# Design review: a minibinder for a Hymenochaetaceae ricin B lectin domain-containing protein

The target is a ricin B lectin domain-containing protein from Hymenochaetaceae.

Target sequence: MAPTALRPNALNFTQLASLAANAVVPSAGKTFALHNLAFDHVLDNAGGQTFDGNEILAWSLNVPATQNQQWTYLDYPSTEGDTVFTLQVLSTEDSAATKQGRGGYLRIDPTTNLLVHGGQPLAWKLIEAAPNIFKMSPFDDVFSGNGALVATDRNSAILSPTINQVALENDVNELAQFWTFGAL

Starting binder sequence: MTEEELKELLPPEMYEEFEELDEIVDNTPHEELYDKDGKPSPLRQRHFDIMQAVDDYLEENHGKTFFE

Modelled complex:
């Protein structure tokens, strides 16, 4: 089988080991970058825009990190007693849902399954793949009787020129579906 | 929200500009939309501006967001 060209930003062994060694368990009220384990990407609210539907990129972490790559982990209220969370991006401009210099939330466009920024919170849960290494799935869709859908960096080798998107895809335990929380 | 729903809710001129820019951006590689630091090109910024206008219009006139 002829190899295809490597995708941009693929992590090598040393980079992967460093990410894993620095990964933390997220805690409520703290702010993190969310690092992919296949590619040198973080979740990035494109251009720092605050409208509903703004694209979430898989993009390299800026040096220094910009607010649109920094996400606050917040407990999400649940009537069932389960603990779930939201991710709220930092911003100097109000989102549609906030007026206090905060961005909106990590959401999903239901027509495309792409991750997007939106003004209303969406509940997520973590699925532990290894110590401090997580897959992220919407809280409610995993109970539909179909396989779990998890946030996936679409910069997967070979498959798509629509690189730099993050989408919900069937959980197949690939590195592009693994994320870590990194202190900033 | 579907494309057909957007067409019904938006002024025709706003919908046409949104669709034109959306099509162009969808066919433009990300490395041409953003610089290495993630700053948008002029084309992408114009697209962001129309998306903000659509979001504002939907909220003000229909009590909706892009996803409702």
């Amino acid at each position: 089988m002829a190899p295809t060209a490597l995708r941009p930003n693929a992590l090598n062994f040393t980079q992967l080991a460093s990410l894993a060694a620095n990964a933390v368990v997220p805690s409520a009220g703290k702010t993190f970058a969310l690092h992919n384990l296949a590619f040198d990407h973080v979740l990035d609210n494109a251009g720092g825009q605050t409208f509903d539907g703004n694209e979430i990129l898989a993009w390299s972490l800026n040096v220094p990190a910009t607010q649109n790559q920094q996400w606050t982990y917040l407990d999400y209220p649940s009537t069932e007693g389960d603990t779930v969370f939201t991710l709220q991006v930092l911003s100097t401009e109000d989102s549609a849902a906030t007026k206090q210099g905060r961005g909106g939330y990590l959401r999903i466009d239901p027509t495309t399954n792409l991750l997007v920024h939106g003004g209303q919170p969406l509940a997520w849960k973590l699925i532990e793949a290894a110590p401090n290494i997580f897959k992220m799935s919407p809280f409610d869709d995993v109970f539909s009787g179909n396989g779990a859908l998890v946030a996936t960096d679409r910069n997967s080798a070979i498959l798509s020129p629509t690189i730099n998107q993050v989408a919900l895809e069937n959980d197949v335990n690939e590195l592009a579906q693994f994320w870590t929380f990194g202190a900033l | 929200m579907t494309e057909e729903e957007l067409k019904e809710l938006l002024p025709p001129e706003m919908y046409e500009e949104f669709e034109e820019l959306d099509e162009i951006v969808d066919n433009t590689p990300h490395e041409e939309l953003y610089d290495k630091d993630g700053k948008p090109s002029p084309l992408r910024q114009r697209h962001f501006d129309i998306m903000q206008a659509v979001d504002d219009y939907l909220e003000e006139n229909h009590g909706k967001t892009f996803f409702e």

Every structure and binding effect described here is a computational prediction, not a measurement.

## Gln45Arg and Asp55Val

Predicted affinity after Gln45Arg and Asp55Val stands far below that of the starting design, which remains the parent sequence. Both positions lie in binder helix 3, where Gln45 grazes target Gln49 and Asp55 rests against target Phe51. The mutant cannot be placed reliably on the target, so there are no new contacts to compare, and neither mutation can be blamed alone.

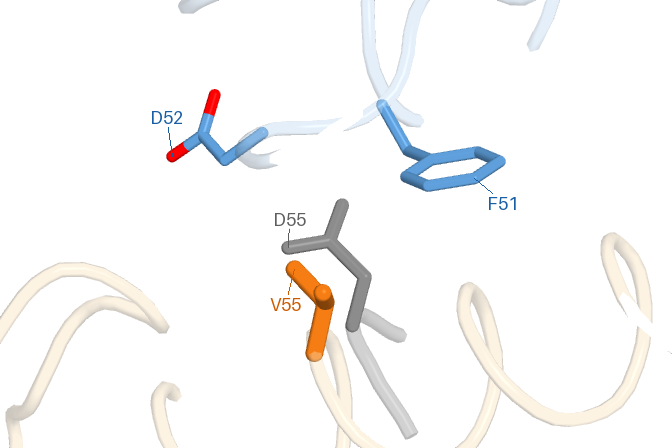
Asp55Val near target Phe51 and Asp52, with the old side chain in gray, the new one in orange and target residues in blue. In every panel, a dashed line is a polar contact in that particular model; the text counts only contacts that most of the models share.

## His30Leu and Thr65Tyr

For His30Leu with Thr65Tyr, the computed outcome is a large loss of target engagement. In the parent's loops, His30 hydrogen-bonds to target Glu55 and the Ile163 backbone and leans on Asn164, while binder Thr65 hydrogen-bonds to target Asp52. Leucine lacks histidine's polar groups and tyrosine is much bulkier than threonine, so either could explain why no dependable complex emerges.

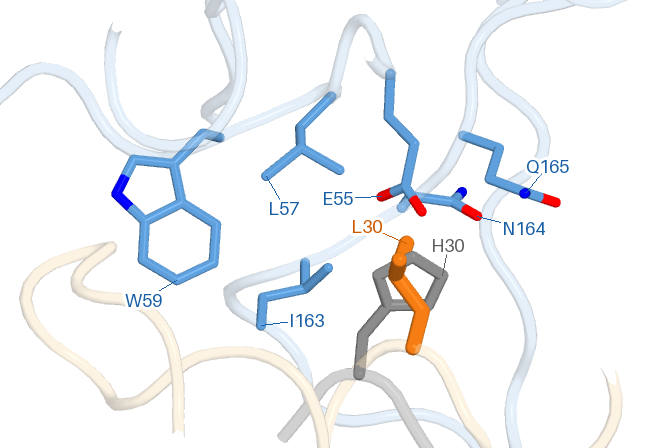
His30Leu with target Glu55, Ile163, Asn164 and their neighbors.

## Gly38Trp and Met51Phe

The Gly38Trp and Met51Phe mutant is expected to bind far less strongly than the parent. Binder Gly38 sits in a loop that skims target Gly47 and Trp59, and binder Met51, in helix 3, lies against target Phe51. Added bulk or the loss of glycine's backbone freedom may be responsible, but the mutant's placement is too uncertain to tell.

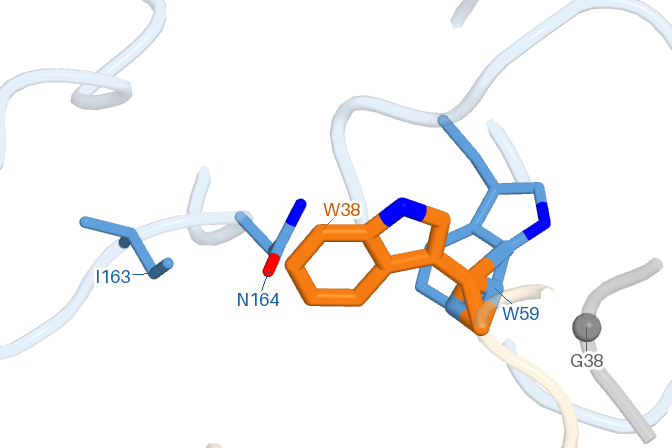
Gly38Trp with target Trp59, Ile163 and Asn164.

## Asp35Glu

Put simply, Asp35Glu is predicted to make the binder stick much less tightly. This loop aspartate only brushes target Trp59, yet with glutamate the model finds no convincing bound arrangement. The contacts do not explain the loss. Since the charge is unchanged, the shorter side chain may matter for the loop's own shape.

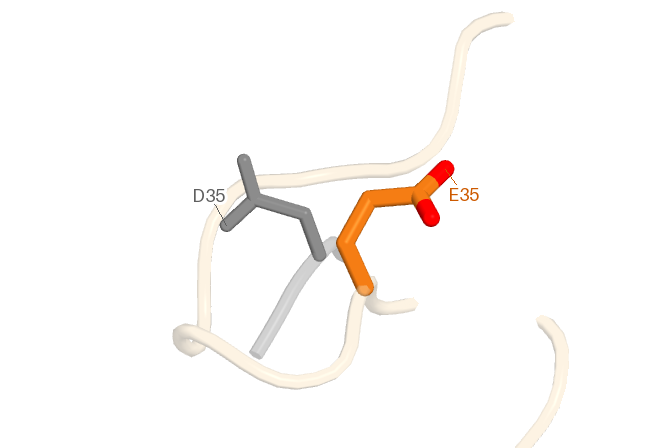
Asp35Glu, with no target residue close enough to be drawn.

## Asp37Asn

Applied to the parent sequence, Asp37Asn disfavors modelled binding. This binder loop position hydrogen-bonds to target Asn62 through its backbone, both before and after the mutation. Asparagine removes a negative charge while keeping a similar shape, but no change in contacts accounts for the decline.

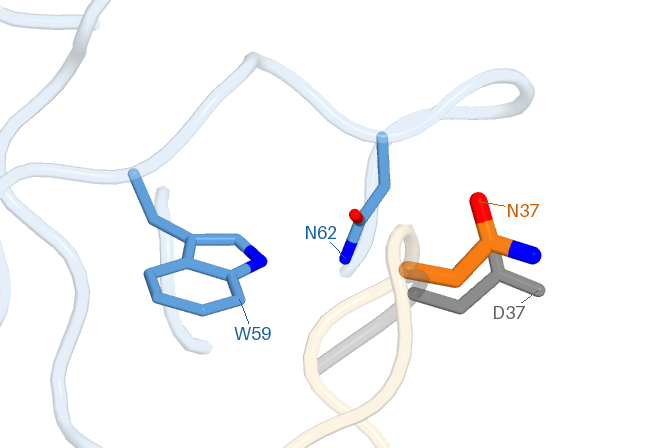
Asp37Asn with target Trp59 and Asn62.

## Arg44Lys and Met51Ser

Predicted affinity after Arg44Lys and Met51Ser stands above that of the parent sequence, and both helix 3 mutations are carried forward. Lysine keeps arginine's salt bridge to target Glu55, and the smaller serine still touches target Phe51. Binder Tyr34 gains packing against target Glu55, while binder Lys36 and Asp37 lose their backbone hydrogen bonds to target Trp59 and Asn62. The smaller side chains may let the helix seat differently, though neither mutation can be credited alone.

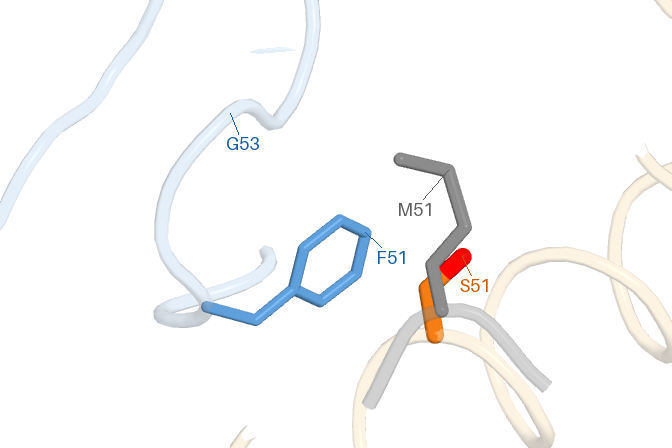
Met51Ser with target Phe51 and Gly53.

## Asp37Asn, revisited

On the new parent, the computed outcome of Asp37Asn is again a loss of engagement. Binder Asp37 now has only glancing contact with target Trp59 and Asn62, and asparagine makes no lasting contact. Binder His30, Tyr34 and Phe48 lose packing against target Asn164, Glu55 and Ala46, respectively, although binder Glu31 reaches target Ser160. A shift in the loop may be loosening nearby parts of the interface.

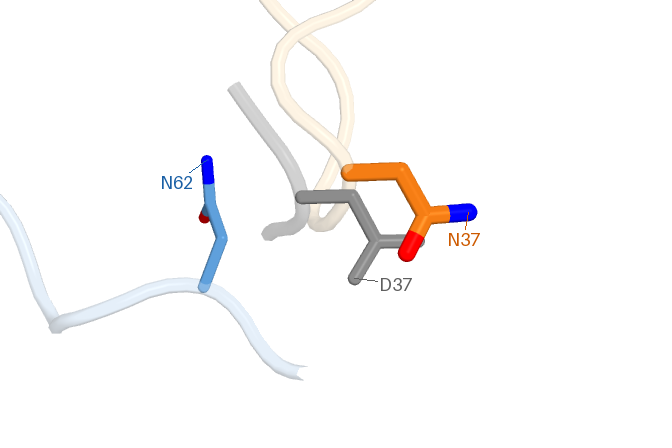
Asp37Asn with target Asn62.

## Glu59Gly

The Glu59Gly mutant is expected to bind less strongly than the parent. Neither residue at this helix 3 position holds a contact with the target, but binder His30 loses its packing against target Asn164. Glycine tends to destabilize helices, so an indirect effect through the binder's fold is plausible.

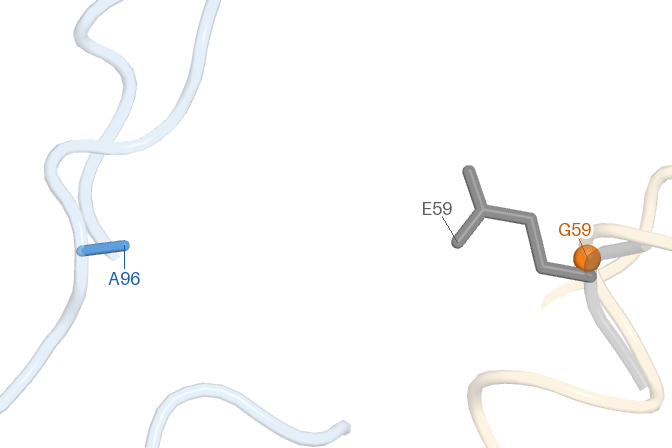
Glu59Gly with target Ala96.

## Asp35Glu and Phe48Leu

Together, Asp35Glu and Phe48Leu are predicted to make the binder stick far less tightly. In the parent, the Phe48 ring extends from helix 3 across target Ala46, Gly47, Gln49 and Phe51, whereas the mutant has no trustworthy bound structure. Leucine might cover that patch poorly, but Asp35Glu alone causes a large loss in the starting design, so leucine's share is unknown.

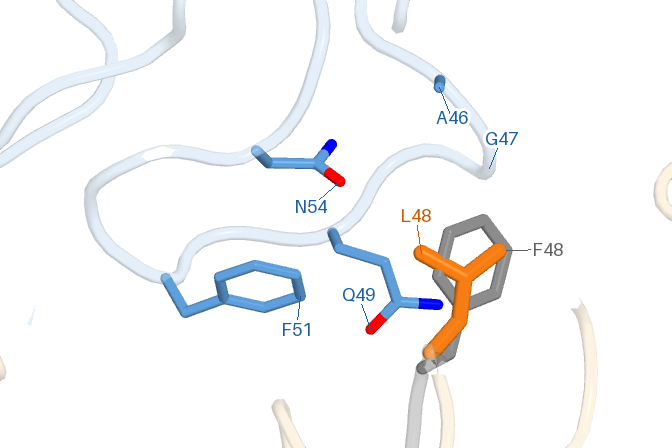
Phe48Leu with target Ala46, Gly47, Gln49, Phe51 and Asn54.

## Tyr34Met

Applied to the parent sequence, Tyr34Met strongly disfavors predicted binding. This loop tyrosine nestles against target Ala46, Glu55, Leu57 and Trp59, and also hydrogen-bonds to Glu55. With methionine, the binder has no well-defined position on the target. The site appears to need a flat ring, a hydroxyl or both, and methionine offers neither.

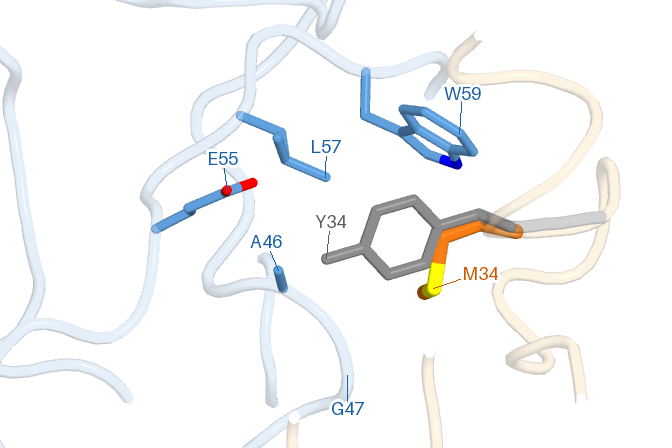
Tyr34Met with target Ala46, Gly47, Glu55, Leu57 and Trp59.

## Phe67Leu

Computed affinity after Phe67Leu stands above that of the parent sequence, and the mutation is carried forward. In this parent, Phe67 in the C-terminal loop has no persistent target contact. Leucine settles against target Asp52, Gly53, Asp109 and Val116, the patch that phenylalanine occupies in the starting design, and its smaller hydrophobic side chain may fit there more easily. The backbone hydrogen bonds from binder Lys36 and Asp37 return, while binder Tyr34 gives up its packing against target Glu55.

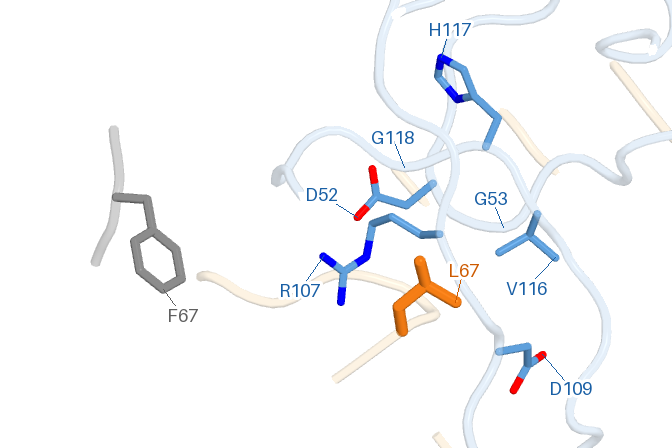
Phe67Leu, with the old binder laid onto the new pose, near target Asp52, Gly53, Asp109 and Val116.

## Asp37Ile

The modelled outcome of Asp37Ile is essentially no change in engagement, and the parent keeps aspartate. Isoleucine preserves the loop's hydrogen bond to target Asn62, as a backbone contact allows. A negative charge therefore seems unnecessary here, at least in this parent, and charge removal alone is a poor explanation for the asparagine results.

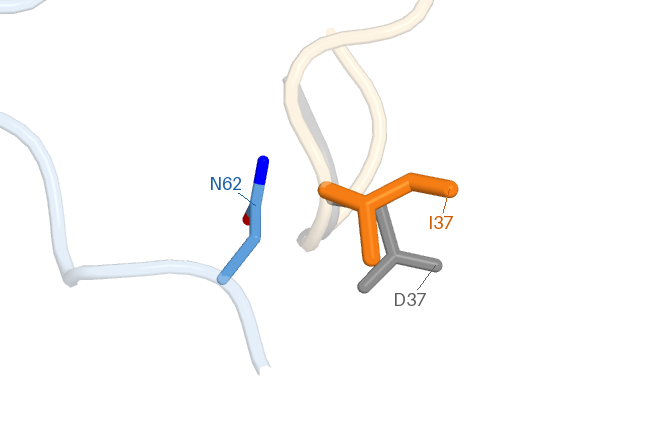
Asp37Ile with target Asn62.

## Asp26Glu and Leu67Phe

The Asp26Glu and Leu67Phe mutant is expected to bind less strongly than the parent. In binder helix 2, glutamate loses aspartate's faint contact with target Pro161. Phenylalanine meets the same target residues as leucine, so any difference there presumably lies in the quality of fit. The result agrees with a preference for leucine, although Asp26Glu may contribute.

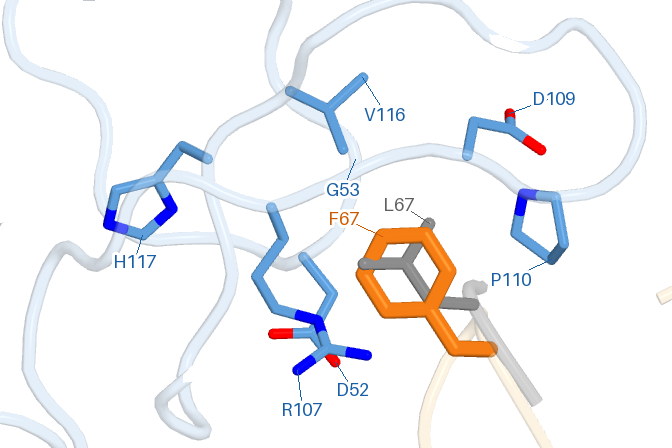
Leu67Phe with target Asp52, Gly53, Asp109, Val116 and their neighbors.

## Ser51Lys and Leu67Thr

Ser51Lys with Leu67Thr is predicted to make the binder stick much less tightly. Lysine, like serine, lies against target Phe51. Threonine touches target Asp52 and hydrogen-bonds to it through both backbone and side chain, but loses leucine's contacts with target Gly53, Asp109 and Val116. The new polar bonds may be a poor exchange for that packing, though lysine's effect is not separated.

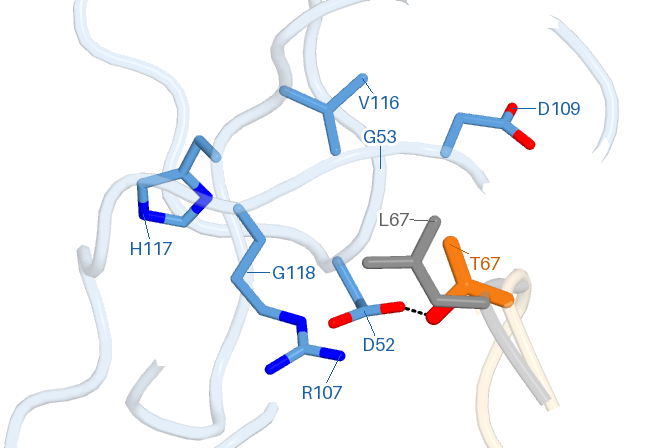
Leu67Thr beside the target patch around Asp52, Gly53, Asp109 and Val116.

## Lys44Arg and Asp55Tyr

Applied to the parent sequence, Lys44Arg and Asp55Tyr disfavor computed binding. Arginine retains the salt bridge from helix 3 to target Glu55. Tyrosine removes a negative charge close to target Asp52 and rests against both that residue and target Phe51, which binder Phe66 now also touches. These changes look helpful, so the contacts leave the loss unexplained, and either mutation could be its source.

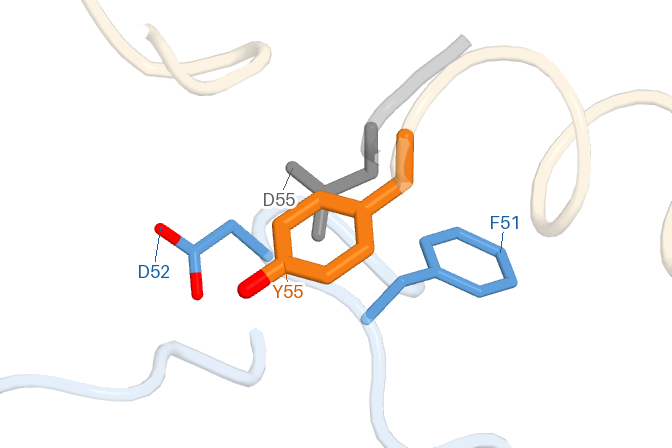
Asp55Tyr with target Phe51 and Asp52.

## Leu67Gln

Predicted affinity after Leu67Gln stands far below that of the parent sequence. Glutamine stays against target Asp52 and adds a backbone hydrogen bond to it, but leaves target Gly53, Asp109 and Val116. Binder Lys36 and Asp37 also lose their backbone bonds. A new salt bridge from binder Glu59 to target Arg102 and a contact from binder His30 to target Gln165 do not compensate. This single mutation supports the inference that position 67 needs a hydrophobic side chain.

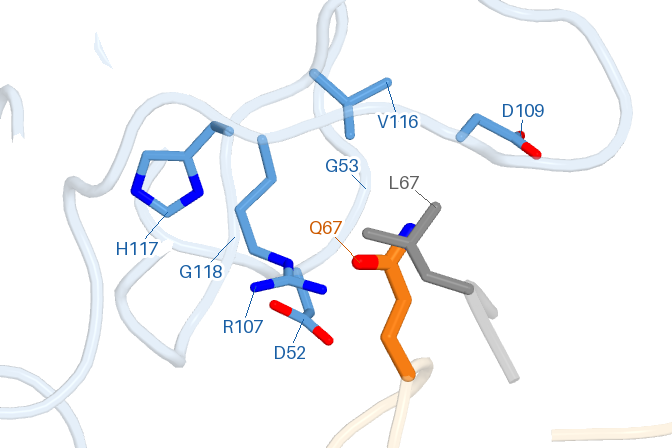
Leu67Gln with target Asp52, Gly53, Asp109, Val116 and surrounding residues.

## Tyr34Leu and Phe48Tyr

For Tyr34Leu with Phe48Tyr, the computed outcome is a large loss of engagement. Leucine keeps only the contact with target Trp59, giving up Ala46, Leu57 and the hydrogen bond to Glu55. Binder Tyr48 also loses target Ala46, and the backbone bonds from binder Lys36 and Asp37 disappear. The pattern echoes Tyr34Met in suggesting a need for tyrosine at position 34, but both mutations may carry a cost.

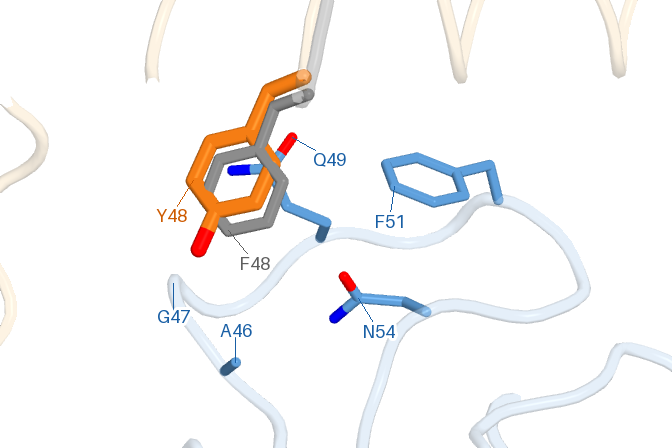
Phe48Tyr with target Ala46, Gly47, Gln49, Phe51 and Asn54.

## Phe48Tyr and Gln52Glu

The Phe48Tyr and Gln52Glu mutant is expected to bind far less strongly than the parent. Tyrosine still covers target Gly47, Gln49 and Phe51, but trades packing against Ala46 for a hydrogen bond to its backbone. Binder Glu52 only grazes target Phe51, where glutamine sits snugly, and binder Asp37 loses its bond to target Asn62. Accommodating a hydroxyl or adding an acid near an already acidic surface could each be costly, and this pair cannot distinguish them.

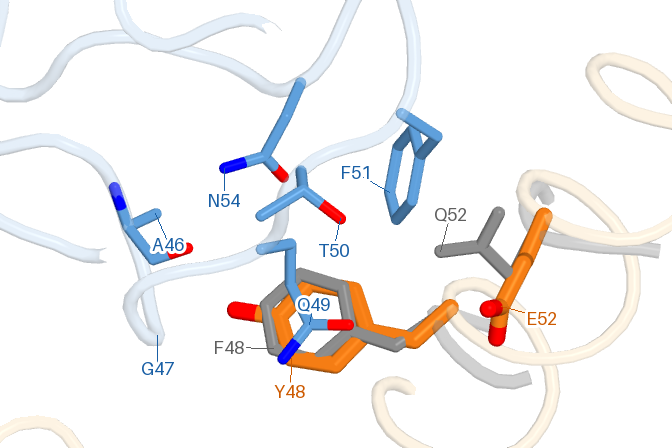
Phe48Tyr and Gln52Glu with target Ala46, Gly47, Gln49, Phe51 and their neighbors.

## The resulting design

The best design carries Arg44Lys, Met51Ser and Phe67Leu. It is predicted to bind far better than the starting design, and its interface is modelled with confidence.

Final binder sequence: MTEEELKELLPPEMYEEFEELDEIVDNTPHEELYDKDGKPSPLKQRHFDISQAVDDYLEENHGKTFLE

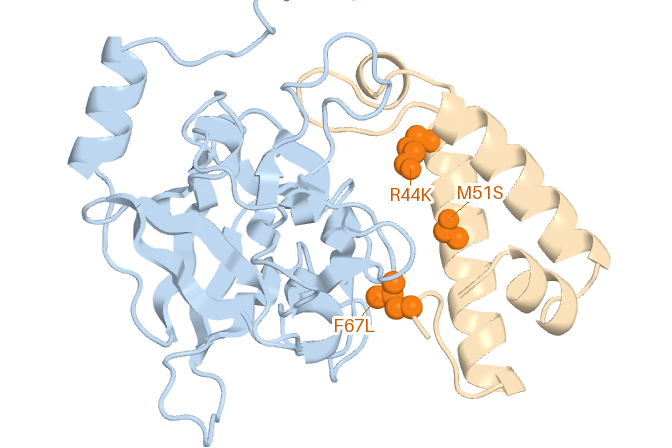
The whole final complex, with the target in pale blue, the binder in pale orange and the side chains that differ from the start as orange spheres.

## What this target wants from a binder

The predictions favor three packing anchors. Tyrosine at binder position 34 covers target Ala46, Leu57 and Trp59 while hydrogen-bonding to Glu55. Phenylalanine at 48 covers target Ala46, Gly47, Gln49 and Phe51, though its replacements are only tested alongside other mutations. Leucine at 67 covers target Asp52, Gly53, Asp109 and Val116, and is preferred to phenylalanine and strongly preferred to glutamine.

Around these anchors, the favored design gives target Glu55 a hydrogen bond from binder His30 and a positive partner at position 44, and gives target Asp52 a hydrogen bond from binder Thr65. Binder Ser51, Gln52 and Asp55 surround target Phe51, with Lys44 and Ser51 supported only as a pair. Binder positions 36 and 37 reach target Trp59 and Asn62 through their backbones.

The predictions argue against polar side chains at binder position 67, nonaromatic ones at 34, glutamate at 35, asparagine at 37 and glycine at 59. They also caution against trading packing for extra hydrogen bonds, and against assuming that a residue with little target contact is free to change.